# A minibinder against Pseudomonadota phosphoglycerate mutase

Target phosphoglycerate mutase: MPAQKILVIRHAEKPEHHVTAGVDESGQPDSKSLTPRGWQRAGALVQFFAPGDHDPPPPLKRPKYLFAAYADPASDDDSKRPRQTIEPLAAHLGPASSIDDSCRKDELQKVIGKAMSADGTVLIAWEHKRIPPLAHLLVPEGEPVPNWPDDRFDMVWIFDWVGGAWHLTQVPQLLLAGDRAEPIV

Starting binder: DDTEVYTQRLGKYTVIVRLKNPSPESEEVARELYTLAFEILFDPEAVPHTETTDDDGNTIVTVVINGLELIFTYKPDGTIEADVDVEDFLKALR

Co-folded model of the target and the binder:
Amino acid sequence: MPAQKILVIRHAEKPEHHVTAGVDESGQPDSKSLTPRGWQRAGALVQFFAPGDHDPPPPLKRPKYLFAAYADPASDDDSKRPRQTIEPLAAHLGPASSIDDSCRKDELQKVIGKAMSADGTVLIAWEHKRIPPLAHLLVPEGEPVPNWPDDRFDMVWIFDWVGGAWHLTQVPQLLLAGDRAEPIV
Amino acid sequence: DDTEVYTQRLGKYTVIVRLKNPSPESEEVARELYTLAFEILFDPEAVPHTETTDDDGNTIVTVVINGLELIFTYKPDGTIEADVDVEDFLKALR
């Protein structure tokens, strides 16, 4: 049975205004990695999506398949942050849910094809400027899709297969101080 | 001799599946065919297939699954069509 739910999030917090550096998995400064706040979000997402051995409250669902935009080490434009955002969750879920990072951020059709063919709930961590175009490839023509703001890291876009089509709803994460409950508009 | 028609949407595309001899599995079969048609469209290397172009500019895609020949018609306007017998498709998935 093809996937019936696709969850999409932006990668967690990145360095801004040169106040806080990004930090890689080895503890080294890295401008293409999450900030400490971003790592706190990544950690909080574990219980948010996979509380113990249970599903999270609807409309969320424990993901089985994880996708993150590929980061080419040679690219100045790519970042490690999509994969980093869901790495703690992947470790918690186990090797059957290892992260597929084979698709580049521009390869929206390819990641959607893989996601739709999965036999379980999918979570995609991506760059915010590419999330609205990704949504437009899923939802029927004419359905409104807002732009994703530069300052929102705290929302889940949920695509459900209903009545022969994908439909978009939103759930706020509300994981860190300062997170906003209002949907992206 | 019954035919059920399933219309399923992906973005700007409309997939129309016409299922002969429908059964309780028809909705699942329609969803599998929709997924296959989409996968061919967006990741053609994932699905072995052949293509021809007809006189109206449609792309005719043939996929063979365990001897069953599936034919998808990709129209320039974004409409994708398939005509499939439900039992034939289910047997081919074995």

Every structure and outcome here is computed, with no measured affinity behind it.

## The end of the first helix and the first strand

Round 1 makes Phe42→Asn and Asp43→Tyr, where the binder's first helix runs into a loop, and comes out ahead in the prediction. Asn42 still meets target Gln109, while Tyr43 rests against target Lys110, which the aspartate only grazed. That packing may offset binder Leu10 loosening from target Met116 and Leu138. The variant becomes the baseline.

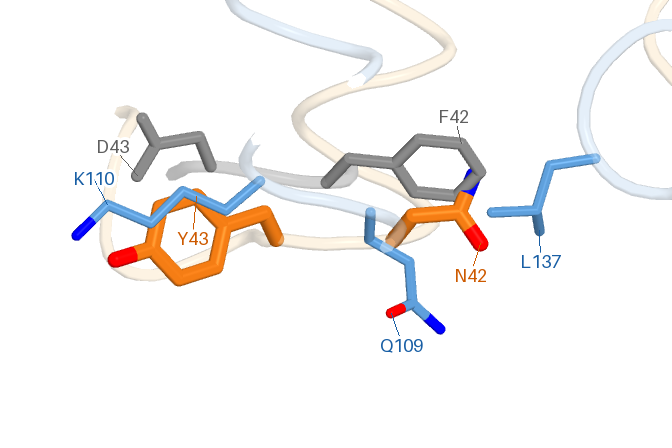
Phe42→Asn and Asp43→Tyr near target Gln109 and Lys110, with old side chains gray, new ones orange and target residues blue. Dashes in these pictures mark polar contacts in a single prediction; a bond that most other predictions lack is treated as absent in the text.

In round 2, Gln8→Leu and Leu10→Ala in the binder's first strand are predicted to diminish binding sharply. Leu8 keeps target Trp161 but loses Gly164, and Ala10 only skims the hydrophobic patch around target Leu138. Binder Arg31 also lets go of target Met116 and Trp166, so the cost may be distributed. The baseline stands.

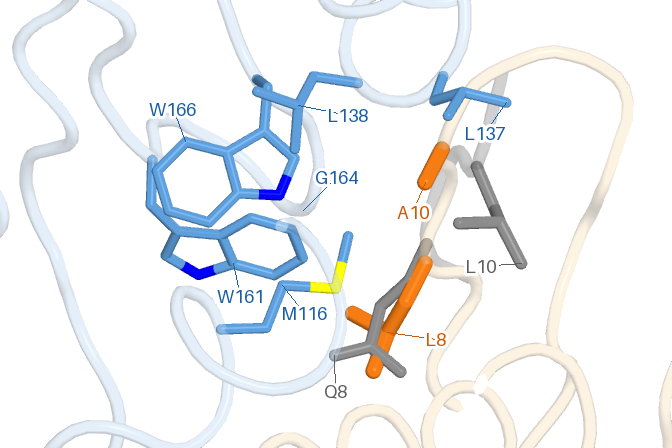
Gln8→Leu and Leu10→Ala beside target Leu138, Trp161 and Gly164.

Round 3 combines Phe38→Met in the helix with the reversions Asn42→Phe and Tyr43→Asp, and is computed to be strongly favorable. Phe38 touched target Gln109, Ile112, Gly113 and Met116; methionine keeps only Met116. Phe42 now reaches target Ile112, and binder Leu10 regains its packing.

This new baseline differs from the start only at position 38, so Met38 accounts for the gain over the starting binder. Its flexible side chain probably lets its neighbors settle better than a rigid ring does.

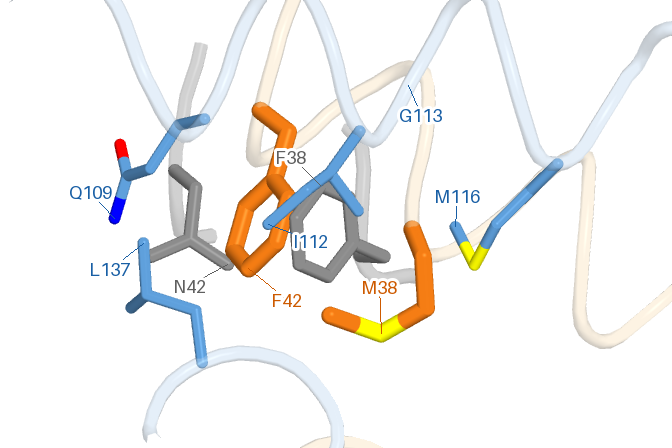
Phe38→Met and Asn42→Phe opposite target Gln109, Ile112 and Met116.

The strand substitutions of round 4, Arg9→Gly and Leu10→Trp, are predicted to be severely damaging. In the baseline, Arg9 lies against target Pro140 and shares a backbone hydrogen bond with Gly164, while Leu10 meets target Met116 and Leu138. The variant cannot be placed reliably and is dropped. Tryptophan may be too bulky, or glycine may slacken the strand.

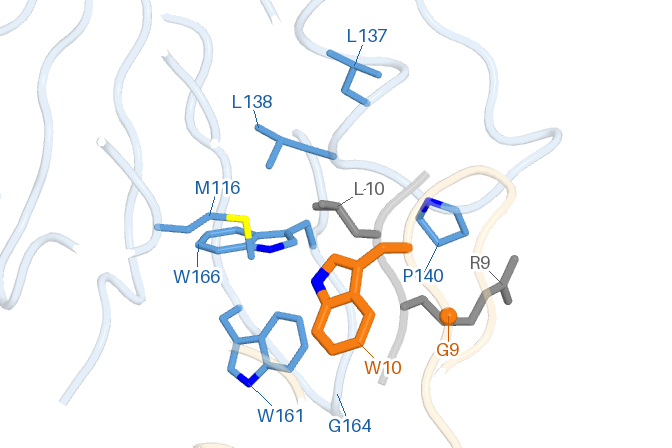
Arg9→Gly and Leu10→Trp with target Met116, Leu138, Pro140 and Gly164.

Round 5 pairs Arg9→Lys with Ile71→Thr in the fifth strand and is predicted to be tolerated, leaving the baseline unchanged. Lysine preserves the contact with target Pro140 and the backbone bond to Gly164, as suits a similarly long side chain. Neither residue at binder position 71 engages the target consistently.

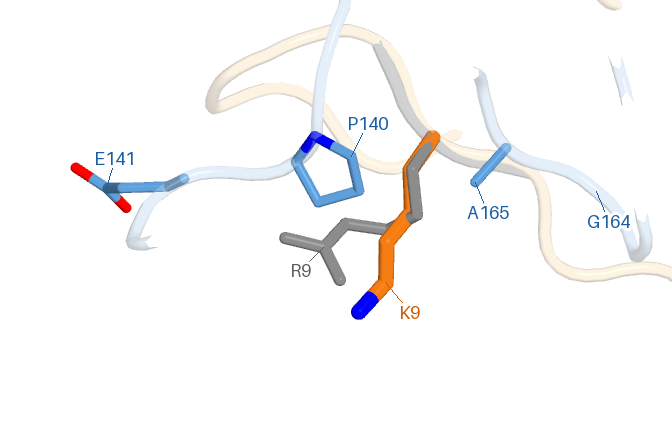
Arg9→Lys near target Pro140 and Gly164.

## Around the target's N-terminus

Round 6 brings Gly11→Ser in the loop after the first strand and Arg31→Tyr in the helix, and the prediction comes out level. Tyr31 spreads along target Met1 to Gln4 but lacks arginine's hydrogen bond to the Met116 backbone. Ser11 trades a backbone bond with target Leu137 for one with Val139, and also bonds to the His136 backbone. The broader contact brings no computed benefit, and neither substitution is kept.

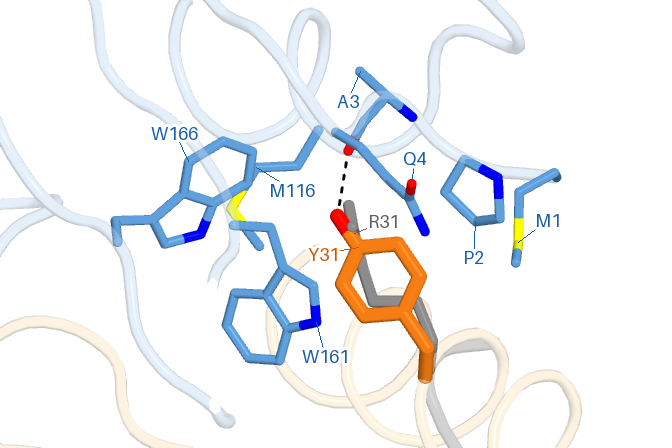
Arg31→Tyr beside target Met1 to Gln4 and Trp161.

With Arg31→Trp, Glu39→His and Asp43→Glu, round 7 comes out behind in the prediction. Trp31 lies against target Pro2, Trp161 and Trp166 but forfeits the hydrogen bonds to the Ala3 and Met116 backbones. Farther along the helix, His39 bonds to target Ser117 and Gly113, while Glu43 hardly reaches Lys110. Binder Glu28, Glu32 and Thr35 all lose contacts, suggesting a less well seated helix. The baseline holds.

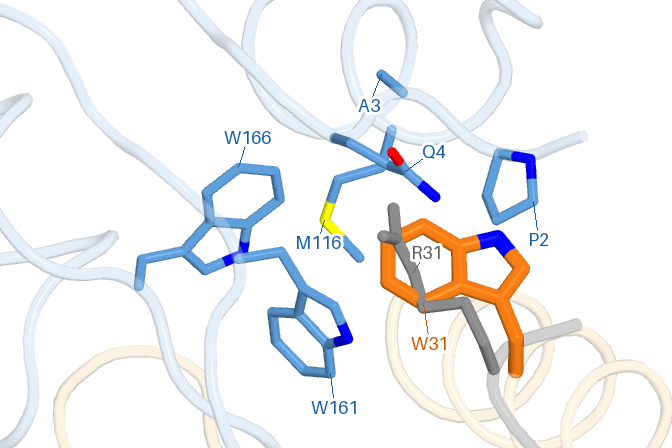
Arg31→Trp among target Pro2, Trp161 and Trp166.

## The hydrophobic patch around target Met116

Round 8 applies Gln8→Leu and Leu10→Ala to the current baseline, and the pair is predicted to stabilize the complex. Leu8 holds both target Trp161 and Gly164. Ala10 gives up close packing on target Met116 and Leu138, but binder Gly11 adds a backbone bond to target Val139, and binder Phe42 gains target Gly113 and Leu137. The smaller residue may let its neighbors approach more closely.

Both substitutions carry forward. The same pair fared badly in round 2, so its effect evidently depends on what occupies binder positions 38, 42 and 43.

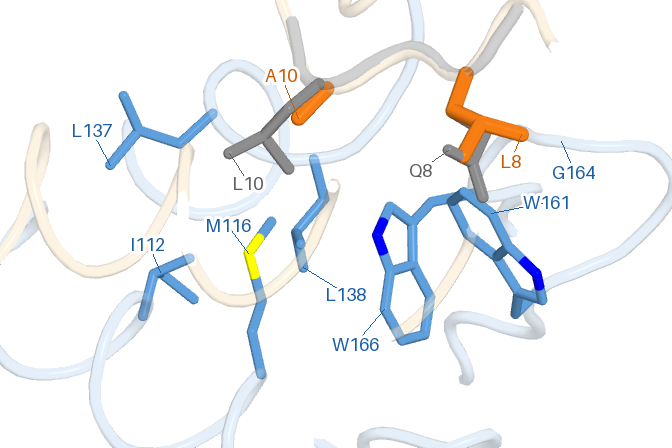
Gln8→Leu and Leu10→Ala with target Met116, Leu137, Leu138 and Trp161.

In round 9, Tyr13→Arg in the second strand and Met38→Gln are computed to be highly unfavorable and are set aside. Arg13 loses a glancing contact with target Gln109, and binder Gly11 loses its bond to target Leu137. Gln38 still touches target Met116, but a polar amide probably suits that greasy surface poorly. Either substitution could be responsible.

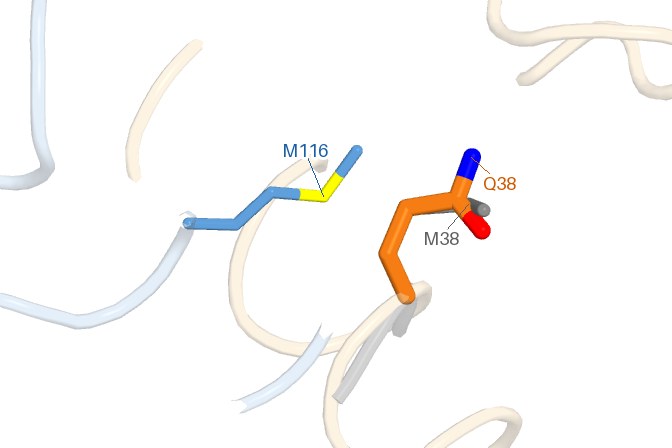
Met38→Gln facing target Met116.

Round 10, Ala10→Val with Tyr34→Phe in the helix, falls far behind the baseline in the prediction. Val10 presses on target Met116, while binder Phe42 loses target Leu137. Phe34 keeps target Trp161 but has no hydroxyl to bond with Trp166. The missing bond or valine's branched shape may be the cost; size alone is a weak explanation, since leucine fitted earlier baselines.

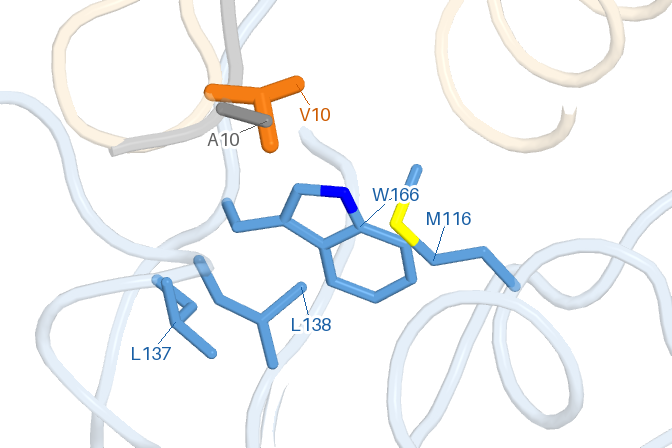
Ala10→Val near target Met116, Leu137 and Leu138.

## The rim and the backbone contacts

Round 11 puts Glu32→Arg and Glu39→Gln on the helix and is computed to be neutral, so the baseline stays. Arg32 still lies against target Pro2, and Gln39 retains the packing and hydrogen bond with target Ser117. Neither contact appears to need a negative charge.

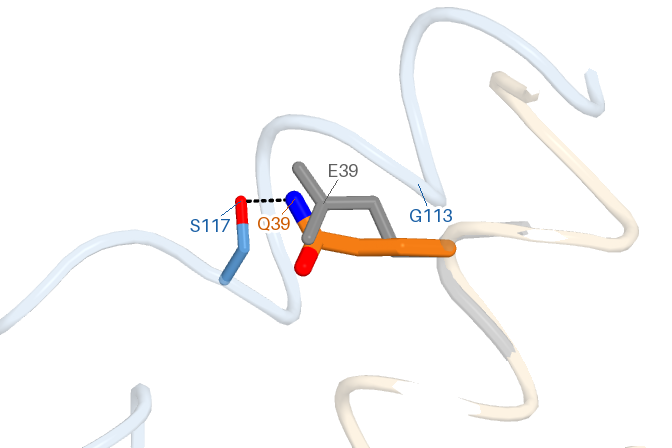
Glu39→Gln beside target Gly113 and Ser117.

Arg9→Glu, Thr35→Ile and Asp43→Gly, in round 12, are predicted to destabilize the complex. Glu9 keeps target Pro140 and Gly164, and Ile35, in mid-helix, adds target Met116. Gly43, however, cannot make the aspartate's salt bridge to target Lys114, and binder Leu8 and Glu28 also shed contacts. Those losses plausibly outweigh the added packing, and nothing is kept.

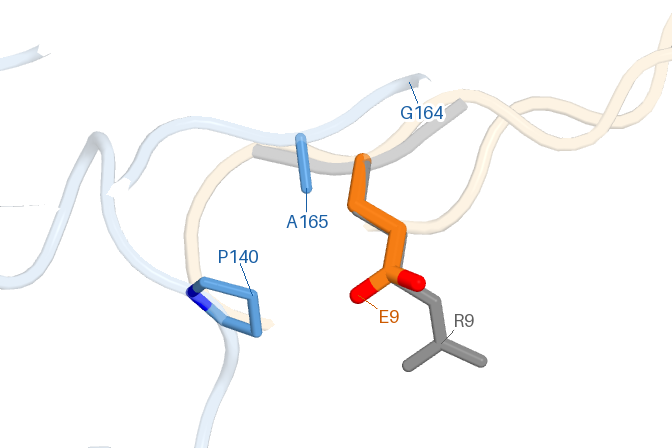
Arg9→Glu near target Pro140 and Gly164.

Round 13 makes the helix substitutions Arg31→Phe and Leu41→His, which are predicted to diminish binding. Phe31 covers the target's N-terminus and Trp161 but cannot hydrogen-bond to the Ala3 backbone as arginine does. His41, like leucine, only brushes target Gln109. The salt bridge from binder Asp43 to target Lys114 also disappears, so lost polar contacts may again matter. The baseline is retained.

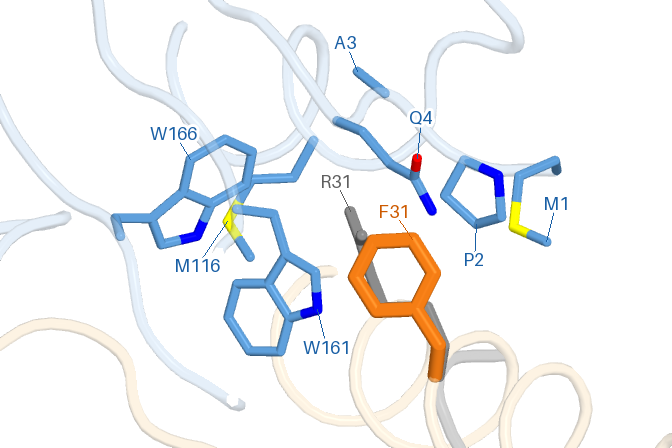
Arg31→Phe with target Pro2, Ala3 and Trp161.

In round 14, Leu8→Ser, Arg9→Val and Gly11→Leu are computed to be very unfavorable and are not adopted. Ser8 and Val9 keep the strand's existing partners. Leu11 leans on target Leu137 but loses the backbone bonds to Leu137 and Leu138, suggesting that a bulky residue disturbs this loop. Binder Tyr34 also loses its bond to target Trp166, and Met38 its hold on target Met116.

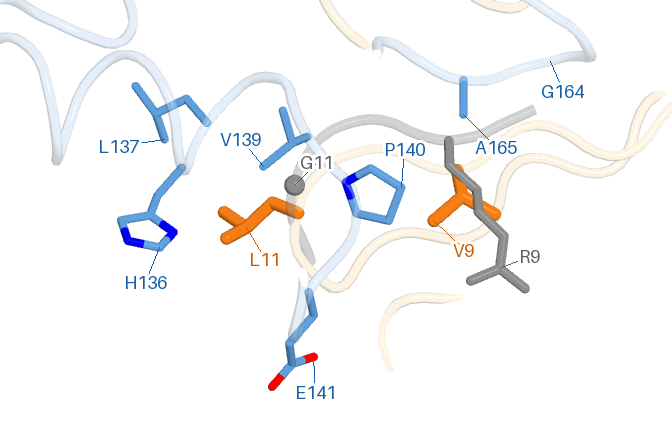
Gly11→Leu and Arg9→Val along target Leu137, Val139, Pro140 and Glu141.

Round 15 combines Arg31→Ile and Phe42→Lys and is predicted to destabilize the complex severely. No dependable bound arrangement emerges, so any explanation rests on the baseline, which stays. Isoleucine cannot supply arginine's bond to target Ala3, and lysine would bring a charge to where the ring meets target Ile112 and Leu137.

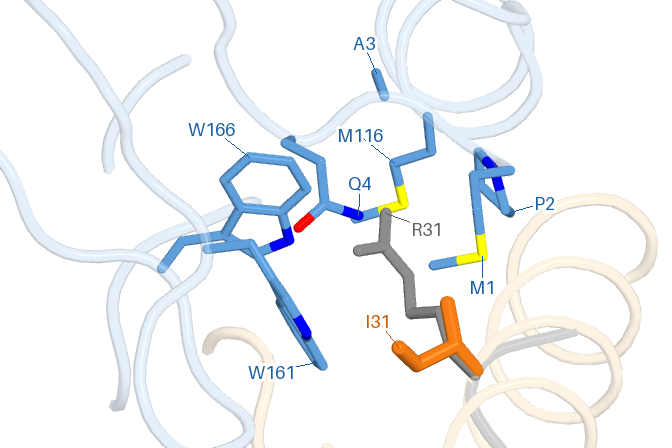
Arg31→Ile, laid onto the baseline's pose, near target Pro2, Ala3 and Trp161.

## The whole interface

The best design in the predictions comes from round 8. It carries Gln8→Leu, Leu10→Ala and Phe38→Met, has a confidently modelled interface, and comes out far ahead of the start.

Final binder: DDTEVYTLRAGKYTVIVRLKNPSPESEEVARELYTLAMEILFDPEAVPHTETTDDDGNTIVTVVINGLELIFTYKPDGTIEADVDVEDFLKALR

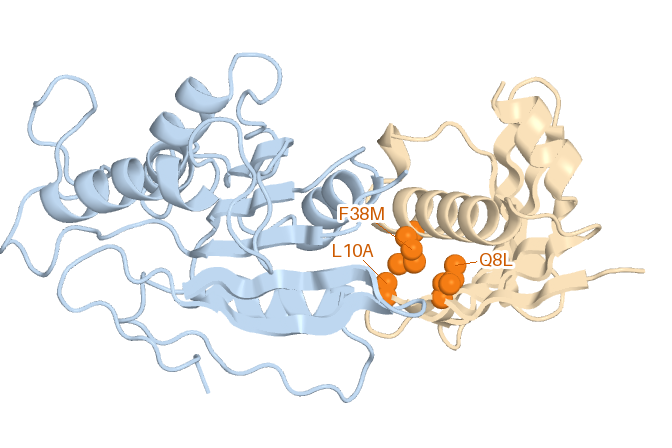
The final complex, with the target pale blue, the binder pale orange and side chains that differ from the start as orange spheres.

The predictions favor a binder strand and loop that bond through their backbone, position 9 to target Gly164 and position 11 to the target's Leu137–Glu141 stretch. Position 11 appears to need a small residue, glycine or perhaps serine, while position 9 accepts arginine or lysine. Leu8 and Ala10 are favored as a pair when Met38, Phe42 and Asp43 are present.

On the binder helix, the clearest preference is flexible, nonpolar Met38 against target Met116. Evidence from combined substitutions also supports Phe42 on target Ile112 and Leu137, Tyr34 bonded to target Trp166, Arg31 bonded to target Ala3 and, just past the helix, Asp43 paired with target Lys114. Binder positions 32 and 39 tolerate other long polar residues.

The predictions argue against bulk at binder positions 10 and 11, glycine at 9, a polar residue at 38, a charge at 42, and trading hydrogen bonds or the salt bridge for extra hydrophobic contact, though each of these was tested only alongside other changes.